# Fitting a minibinder to a DUF370 domain

How do you hold on to a surface that mixes a strand edge, oily side chains and charges? The strand offers backbone hydrogen bonds, the oily groups favor being covered, and the charges resist giving up their water. That is our problem with this target, a DUF370 domain-containing protein from Eubacteriales. Every structure and outcome here is computed, and nothing comes from an assay.

Here is the target: MFLHLGGDIMVNTRDVIAILDVESVLDSRHSRNFISKQEKEGSIIRITDEETRSFVITEKSEGRRKKKNSVRQIKVYYSPISASTLQKRADLLIRSFSHTSSTNKEQNINI

And here is our 68-residue starting binder: QEPRFRSFSRKASISLRRLEESGDEDLIALVFSILLPQGDPESVEIAARHLSRRRLAESAREVLAERQ

Structure prediction before any mutation:
């Protein structure tokens, strides 16, 4: 399942670690350490030139090689979409997926 | 199997399992610095549950000290 972050950017929901409000991130002194590290590694993706409303932190599961060289690839997306909106979208995706199994009269099975 | 996000307000939605799996102490500290000031009892309980972990305990301790 994919979550649209703005512009042409979509991320797999299974890769998402966190969706954070921009003001909360900027008010935290811990943000400088994290952001500087990501900038140094080239792991920041600015989606548009619009004002950033949220930070979406992902970790790619590309290294499915059993952690032989357990290299994490964290990316930070600067999204123009608010954290609350992205949360609602993600929740709707998850609920829609869960709901597909109730096609018949169920809950009559327990033997 | 996951992702499971927990929304603690309009400020943060977190997959705690993936946060721990990342092992990124700077990210963990950042996330808890956002969660704890909200004063939500559930957020505090979640942070306390992670305090016993070496990486999370140090970050959470630092953020809790700032909270006052």
């Amino acid at each position: 399942m994919f979550l649209h972050l703005g512009g042409d950017i979509m991320v797999n929901t299974r890769d998402v670690i966190a969706i954070l409000d921009v003001e909360s991130v900027l008010d935290s002194r811990h943000s400088r350490n994290f952001i500087s590290k990501q900038e140094k590694e080239g792991s920041i993706i600015r989606i548009t030139d619009e004002e950033t409303r949220s930070f979406v932190i992902t970790e790619k599961s590309e290294g499915r090689r059993k952690k032989k060289n357990s290299v994490r690839q964290i990316k930070v997306y600067y999204s123009p979409i608010s954290a609350s909106t992205l949360q609602k979208r993600a929740d709707l995706l998850i609920r829609s997926f869960s709901h597909t199994s109730s096609t018949n009269k169920e809950q009559n099975i327990n033997i | 199997q996951e992702p499971r996000f927990r929304s603690f307000s309009r400020k943060a939605s977190i997959s705690l399992r993936r946060l721990e799996e990342s092992g990124d102490e700077d990210l963990i500290a950042l996330v808890f610095s956002i969660l704890l000031p909200q004063g939500d009892p559930e957020s505090v309980e979640i942070a306390a549950r992670h305090l016993s972990r070496r990486r999370l305990a140090e970050s959470a301790r630092e953020v809790l000290a700032e909270r006052q």

In the starting model, the binder's second strand pairs with target I17, I19 and D21. Its first helix meets target R14 and I17, and its second lies along target H30 and F34. Each mutant is made from the running best and judged against it.

## A12→V and I34→R

Binder A12, on the pairing strand, grazes target I19 and L20. Binder I34, in the second helix, rests against target L20, S24 and V25.

If A12→V and I34→R are made, predicted binding is poorer, so we keep the starting design. The mutant has no reliable placement. A charge beside those oily residues may be costly, but we cannot separate that from valine's added bulk.

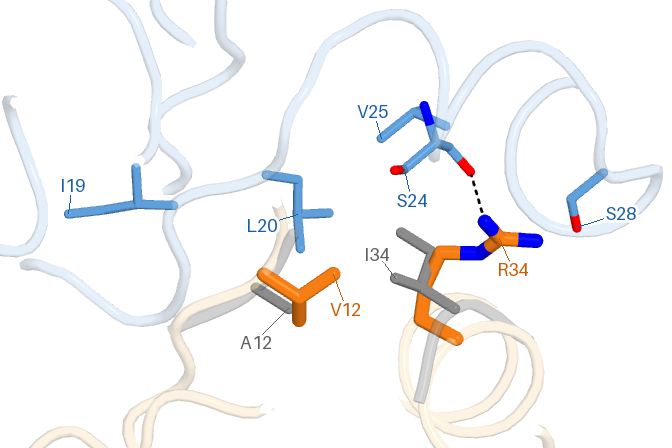
I34→R and A12→V, with old side chains gray, new ones orange, and target I19, L20, S24, V25 and S28 blue. Throughout, dashed lines are the polar contacts of just the one model drawn; the text counts only contacts that most of the models share.

## S9→G and D26→K

Binder S9 is a loop residue without a lasting target partner. D26, in the binder's second helix, touches target F34 and forms a salt bridge with K37.

The bottom line on S9→G with D26→K is improved predicted binding, and this becomes the running best. The lysine lies along target N33, F34 and K37, the glycine brushes Q87, and binder E2 picks up target M1 and T13. Glycine may let the loop settle differently, though this pair alone cannot assign credit.

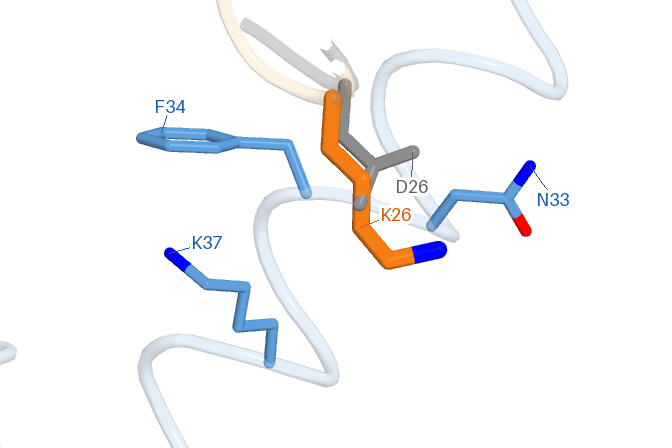
D26→K beside target N33, F34 and K37.

## R18→V and A29→N

Now to the binder's first helix, where R18 hydrogen-bonds to target S61 and the R14 backbone while leaning on I17. Binder A29, in the second helix, touches target H30.

Following R18→V and A29→N, the complex is predicted to be far less stable, and we keep neither. No dependable arrangement emerges. Valine's side chain cannot make arginine's hydrogen bonds, a plausible cause, although the asparagine may contribute.

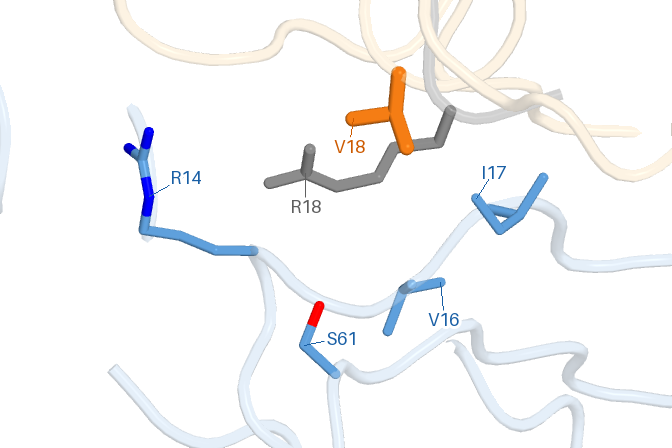
R18→V with target R14, V16, I17 and S61.

## F5→Y and L19→V

Binder F5, in the opening loop, nestles against target V16 and I94. Binder L19, in the first helix, covers target I17.

Note that F5→Y with L19→V is expected to weaken the complex, so the running best stands. Tyrosine adds hydrogen bonds to the target backbone at T13 and V16, but valine hardly reaches I17, and binder L27 loses that residue too. Thinner helix packing may outweigh the new bonds.

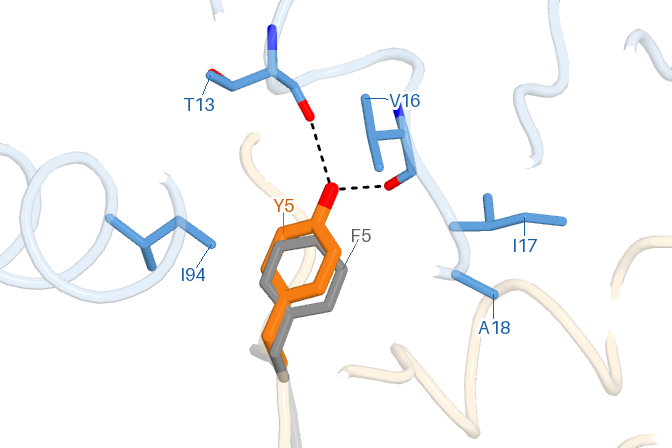
F5→Y among target T13, V16, I17, A18 and I94.

## L30→E and E66→K

Binder L30, in the second helix, sits against target H30, S31 and F34. Binder E66, in the fourth helix, hydrogen-bonds to that same histidine.

As a result of L30→E and E66→K, a great deal of predicted affinity is lost, and both are dropped. The binder cannot be placed with confidence. Putting a carboxylate against an aromatic face probably costs hydration, but the charge reversal is also a suspect.

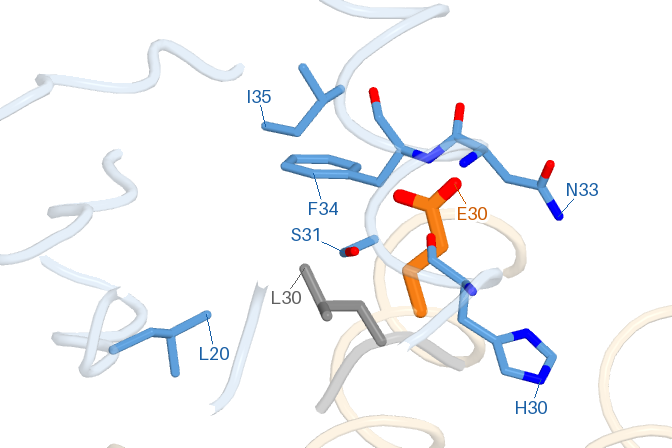
L30→E, overlaid on the earlier design's pose, near target H30, S31 and F34.

## R10→K and L30→E

Here the glutamate has a different companion. Binder loop residue R10 only skims target D21 and A83, while binder L30 still covers target H30, S31 and F34.

The R10→K, L30→E mutant loses much of its predicted affinity and is set aside. Again we have no trustworthy geometry. Since R10→K is conservative, the shared glutamate is the likeliest cause, though it is never tested alone.

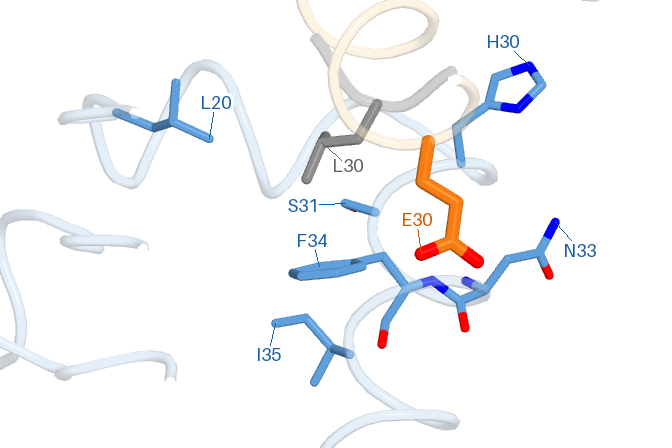
L30→E from this pair, superimposed on the earlier pose, with target L20, H30, S31 and F34.

## I14→F and E62→Q

Binder I14, on the pairing strand, lightly touches target I17, A18 and L20. Binder E62, in the fourth helix, just reaches target R29 and H30.

If we make I14→F and E62→Q, binding is expected to be poorer, so we move on without them. The ring settles on target A18, the glutamine has no persistent partner, and binder E2 and P3 release target T13. Perhaps extra bulk on the strand displaces the binder's N-terminus.

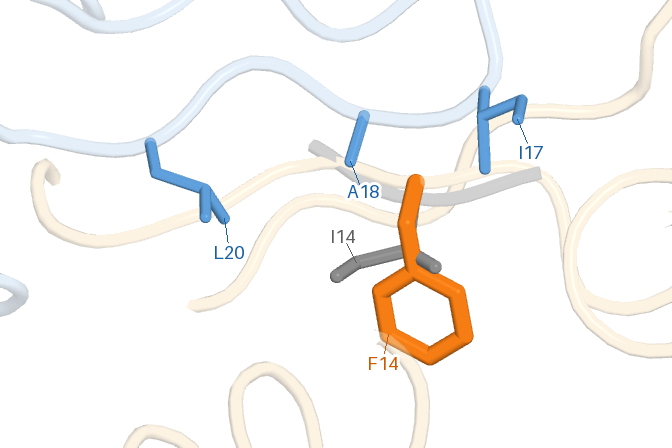
I14→F next to target I17, A18 and L20.

## D24→N

Binder D24, in the loop between the first two helices, forms a salt bridge with target K37 and touches I74. Asparagine keeps the shape and removes the charge.

The bottom line on D24→N is poorer predicted binding, and aspartate stays. The contact with target I74 survives while the salt bridge disappears, suggesting that the charge itself matters.

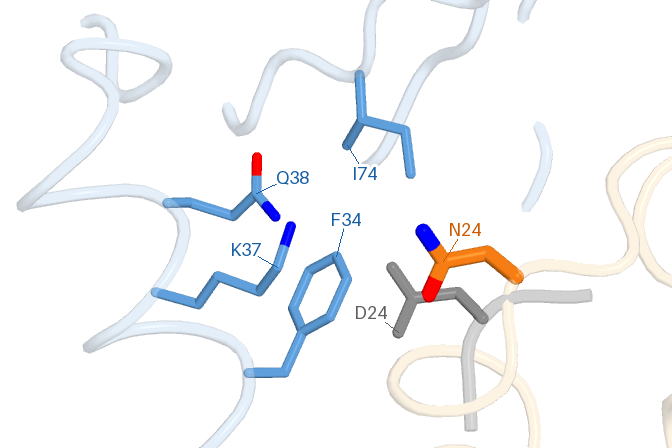
D24→N with target F34, K37, Q38 and I74.

## R18→E

Back to binder R18, with its hydrogen bonds to target S61 and the R14 backbone, and its contact with I17. This substitution reverses its charge.

Following R18→E, the modelled complex is far less stable, and we retain arginine. There is no reliable structure to inspect. Glutamate, like valine, lacks arginine's reach and side-chain donors, which could explain both results.

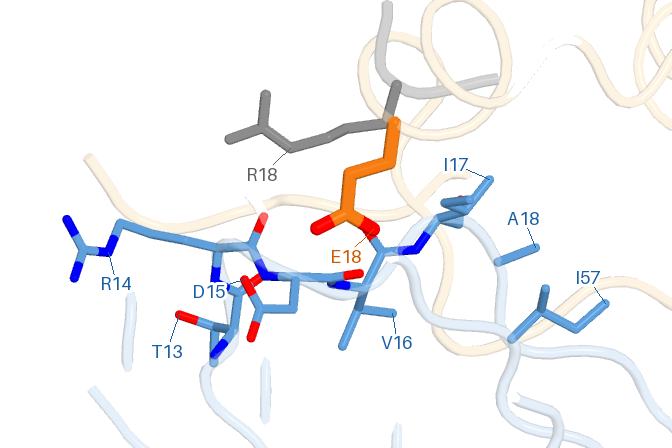
R18→E, placed on the earlier design's pose, near target R14, D15, V16 and I17.

## S7→A and S59→I

Binder S7, in the first strand, hydrogen-bonds to target Q87. Binder S59, in the fourth helix, makes no regular target contact.

Notice that S7→A with S59→I is expected to strengthen the complex, giving us a new running best. Alanine only grazes target Q87, but isoleucine now rests on target H30, which also gains a hydrogen bond from binder E62. Engaging that histidine from the fourth helix may help, though neither substitution is isolated.

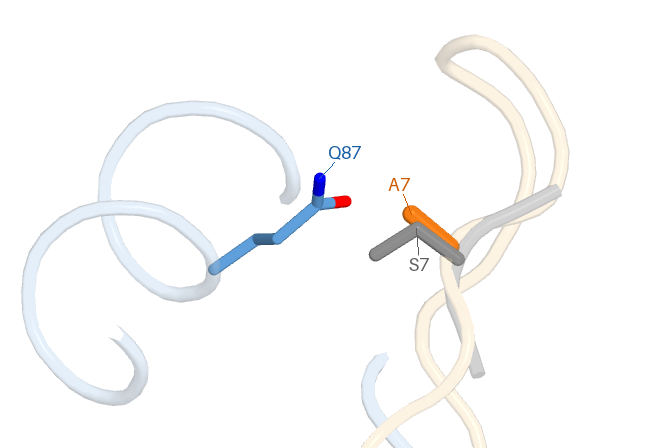
S7→A beside target Q87.

## L30→A

What about trimming binder L30, the leucine against target H30, S31 and F34?

As a result of L30→A, predicted affinity is about the same, and the running best keeps leucine. Alanine holds only target S31, while binder S33 and I34 regain target S28 and S24, respectively. This position apparently tolerates lost bulk much better than added negative charge.

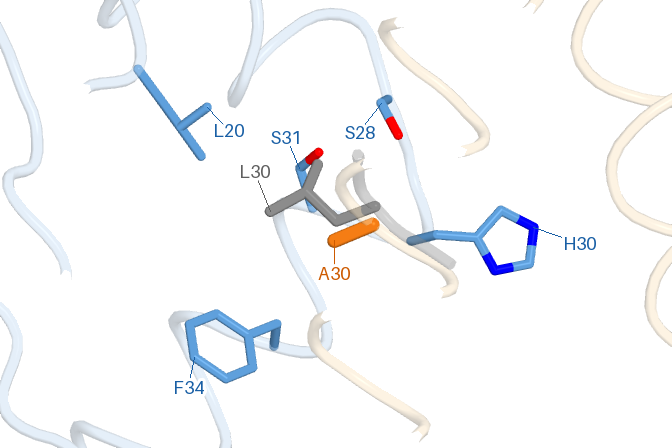
L30→A with target L20, S28, H30, S31 and F34.

## K26→R and L27→M

These are neighbors in the binder's second helix. K26 lies on target F34 and K37, and L27 fits among target I17, F34 and I57.

The K26→R, L27→M mutant suffers a large loss of predicted affinity and goes no further. Yet arginine finds a salt bridge with target E41, and methionine keeps leucine's partners and adds target I74. Binder E21 does lose its backbone hydrogen bond to target R72, but the contacts don't explain so large a drop.

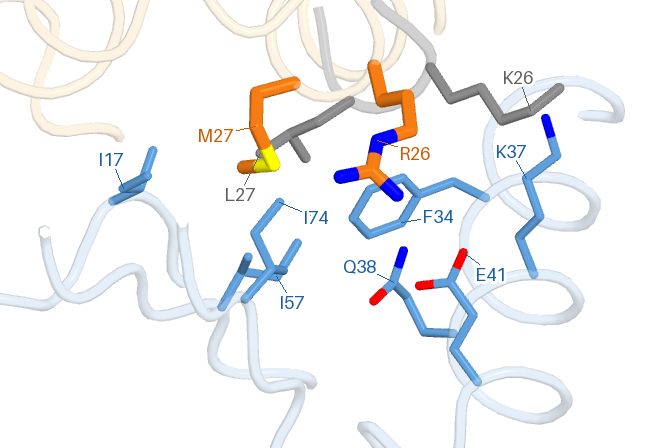
L27→M and K26→R amid target I17, F34, K37, E41, I57 and I74.

## F8→A

Binder F8 belongs to the first strand and has no consistent contact with the target.

If F8→A is made, binding is predicted to be better, and we carry it forward. Alanine has no lasting contact either. Elsewhere, binder S15 gains packing against target I17, and binder I34 leaves target L20. The effect is presumably indirect, and the contacts leave it unexplained.

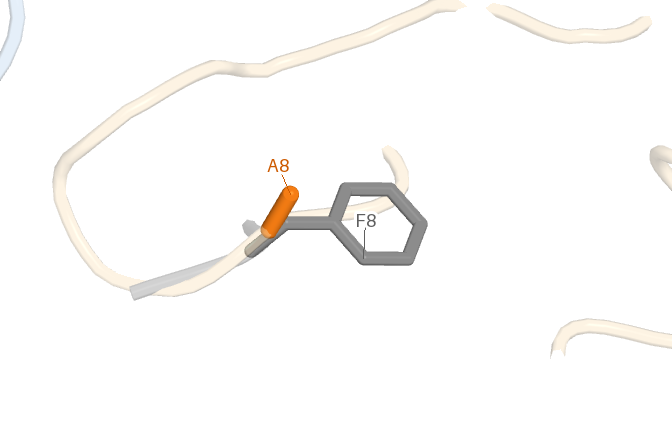
F8→A, with no target residue close enough to draw.

## L30→A and P37→K

Both positions lie in the binder's second helix. L30 meets target H30, S31 and F34, whereas P37 has no steady partner.

The bottom line on L30→A with P37→K is poorer computed binding, so neither is kept. Alanine again touches only target S31, and lysine hydrogen-bonds to the target's D27 backbone. Because L30→A made little difference earlier, suspicion falls on replacing the proline.

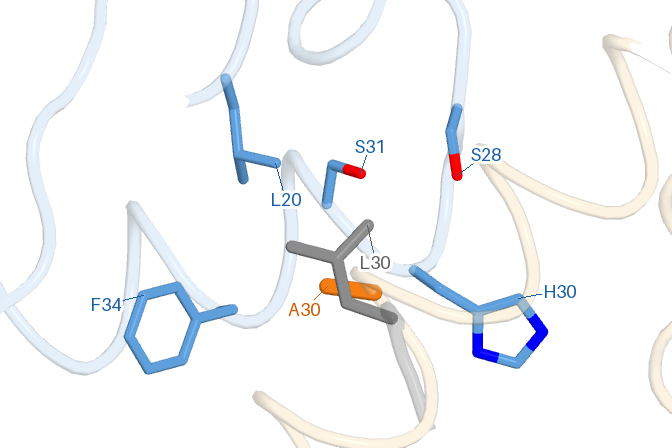
L30→A from this pair, near target L20, S28, H30, S31 and F34.

## P37→K

Now we replace binder P37 alone, a residue with no sustained hold on the target.

Following P37→K, the complex is predicted to be less stable, and proline stays. Lysine only brushes target D27 and S28, and the binder shifts position. Proline's constrained backbone may help maintain a shape that fits.

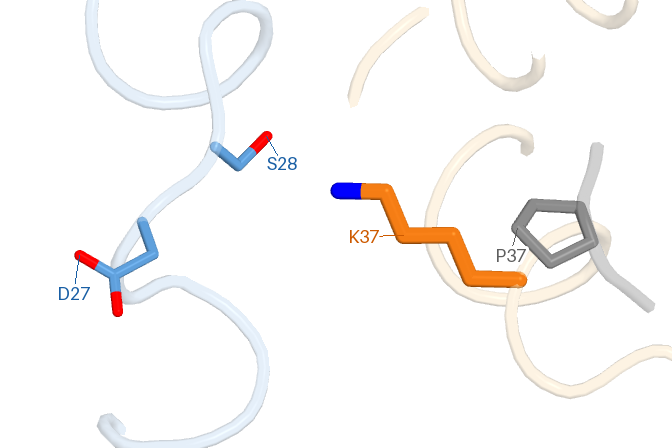
P37→K beside target D27 and S28.

## R6→G

Binder R6, in the first strand, also lacks a regular target partner.

Note that R6→G is expected to weaken the complex, leaving the running best unchanged. Glycine finds no partner itself, but binder F5 trades target V16 and I94 for the terminal I111, and binder P3 loses target T13. A more flexible strand may let the opening loop wander.

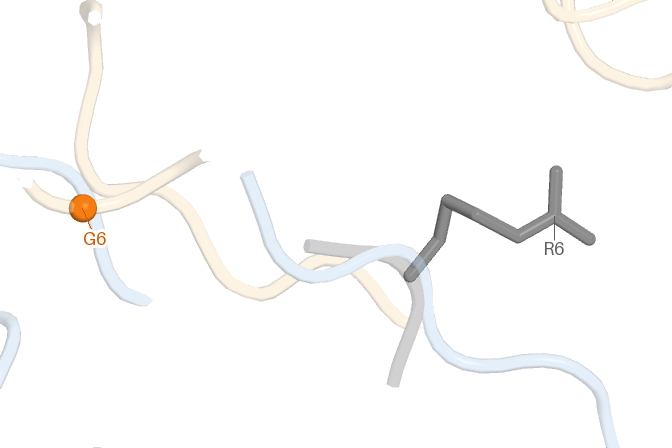
R6→G, with the old binder overlaid on the new pose and no target residue near enough to show.

## K26→D

This substitution restores the original aspartate where binder K26 lies along target N33, F34 and K37.

As a result of K26→D, predicted affinity is neither appreciably gained nor lost, and we keep lysine. Aspartate touches target F34 and recovers the K37 salt bridge. Either residue seems acceptable, which hints that S9→G mattered more in the earlier pair, although the background has changed.

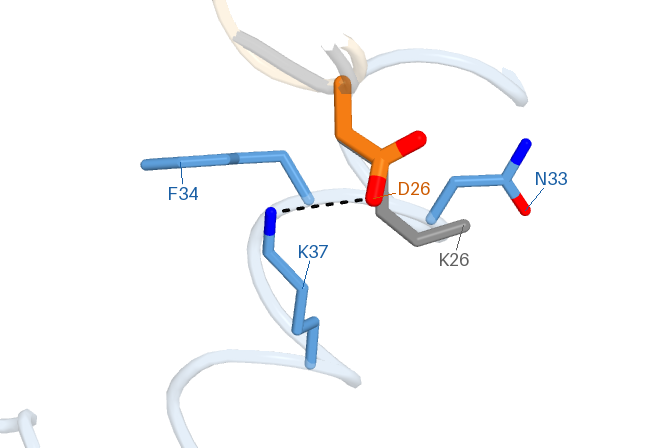
K26→D with target N33, F34 and K37.

## R6→G and K26→D

Now we combine the two. Binder R6 has no steady target contact, and binder K26 touches target N33, F34 and K37.

The R6→G, K26→D mutant loses predicted affinity and is not adopted. Aspartate bridges to target K37, but the binder shifts, and its P3 and F5 lose the same partners as with R6→G alone. That repetition points toward the glycine.

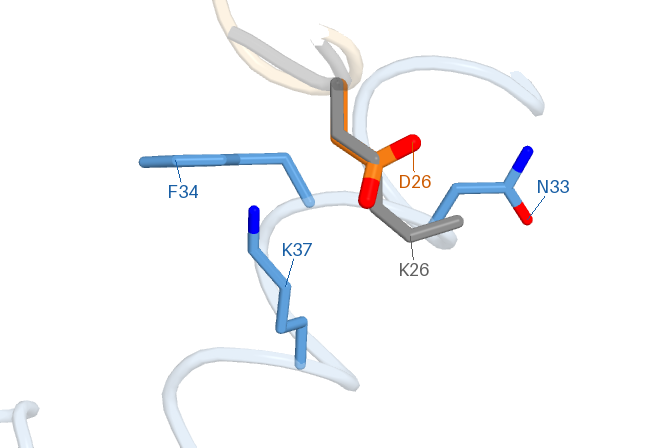
K26→D from this pair, beside target N33, F34 and K37.

## What this target wants from a binder

Our overall best carries S7→A, F8→A, S9→G, D26→K and S59→I. It is predicted to bind far better than the start, with a confidently modelled interface.

Here is its sequence: QEPRFRAAGRKASISLRRLEESGDEKLIALVFSILLPQGDPESVEIAARHLSRRRLAEIAREVLAERQ

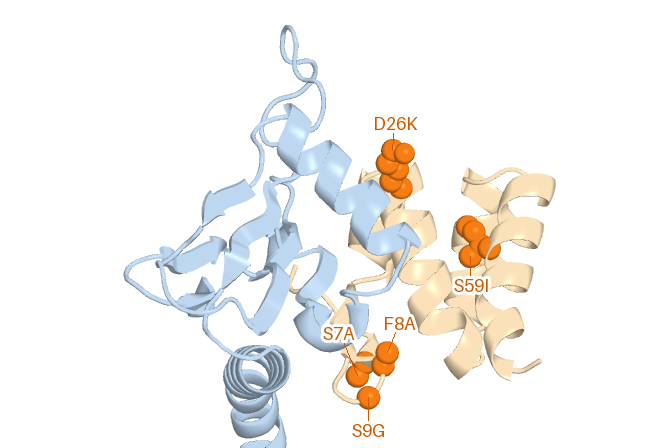
The whole final complex, with the target pale blue, the binder pale orange and side chains that differ from the start as orange spheres.

So what should you take away? The predictions favor a strand whose K11, S13 and S15 pair through their backbones with target D21, I19 and I17. Around it they favor hydrophobic side chains: binder F5 on target V16 and I94, and leucines at binder positions 19 and 27 over target I17. The best design also brings binder I59 and E62 up to target H30.

The clearest polar preferences are arginine at binder position 18, donating hydrogen bonds to the target backbone, and a negative charge at 24, facing target K37. Binder position 26 accepts lysine or aspartate, and 30 accepts leucine or alanine.

The predictions argue against glutamate at binder position 18 and probably at 30. With less certainty, because these came in pairs, they disfavor arginine at 34, larger side chains at 12 and 14, and K26→R with L27→M. Finally, they favor alanine at binder position 8 and keeping R6 and P37, so residues without a steady target contact deserve your attention too.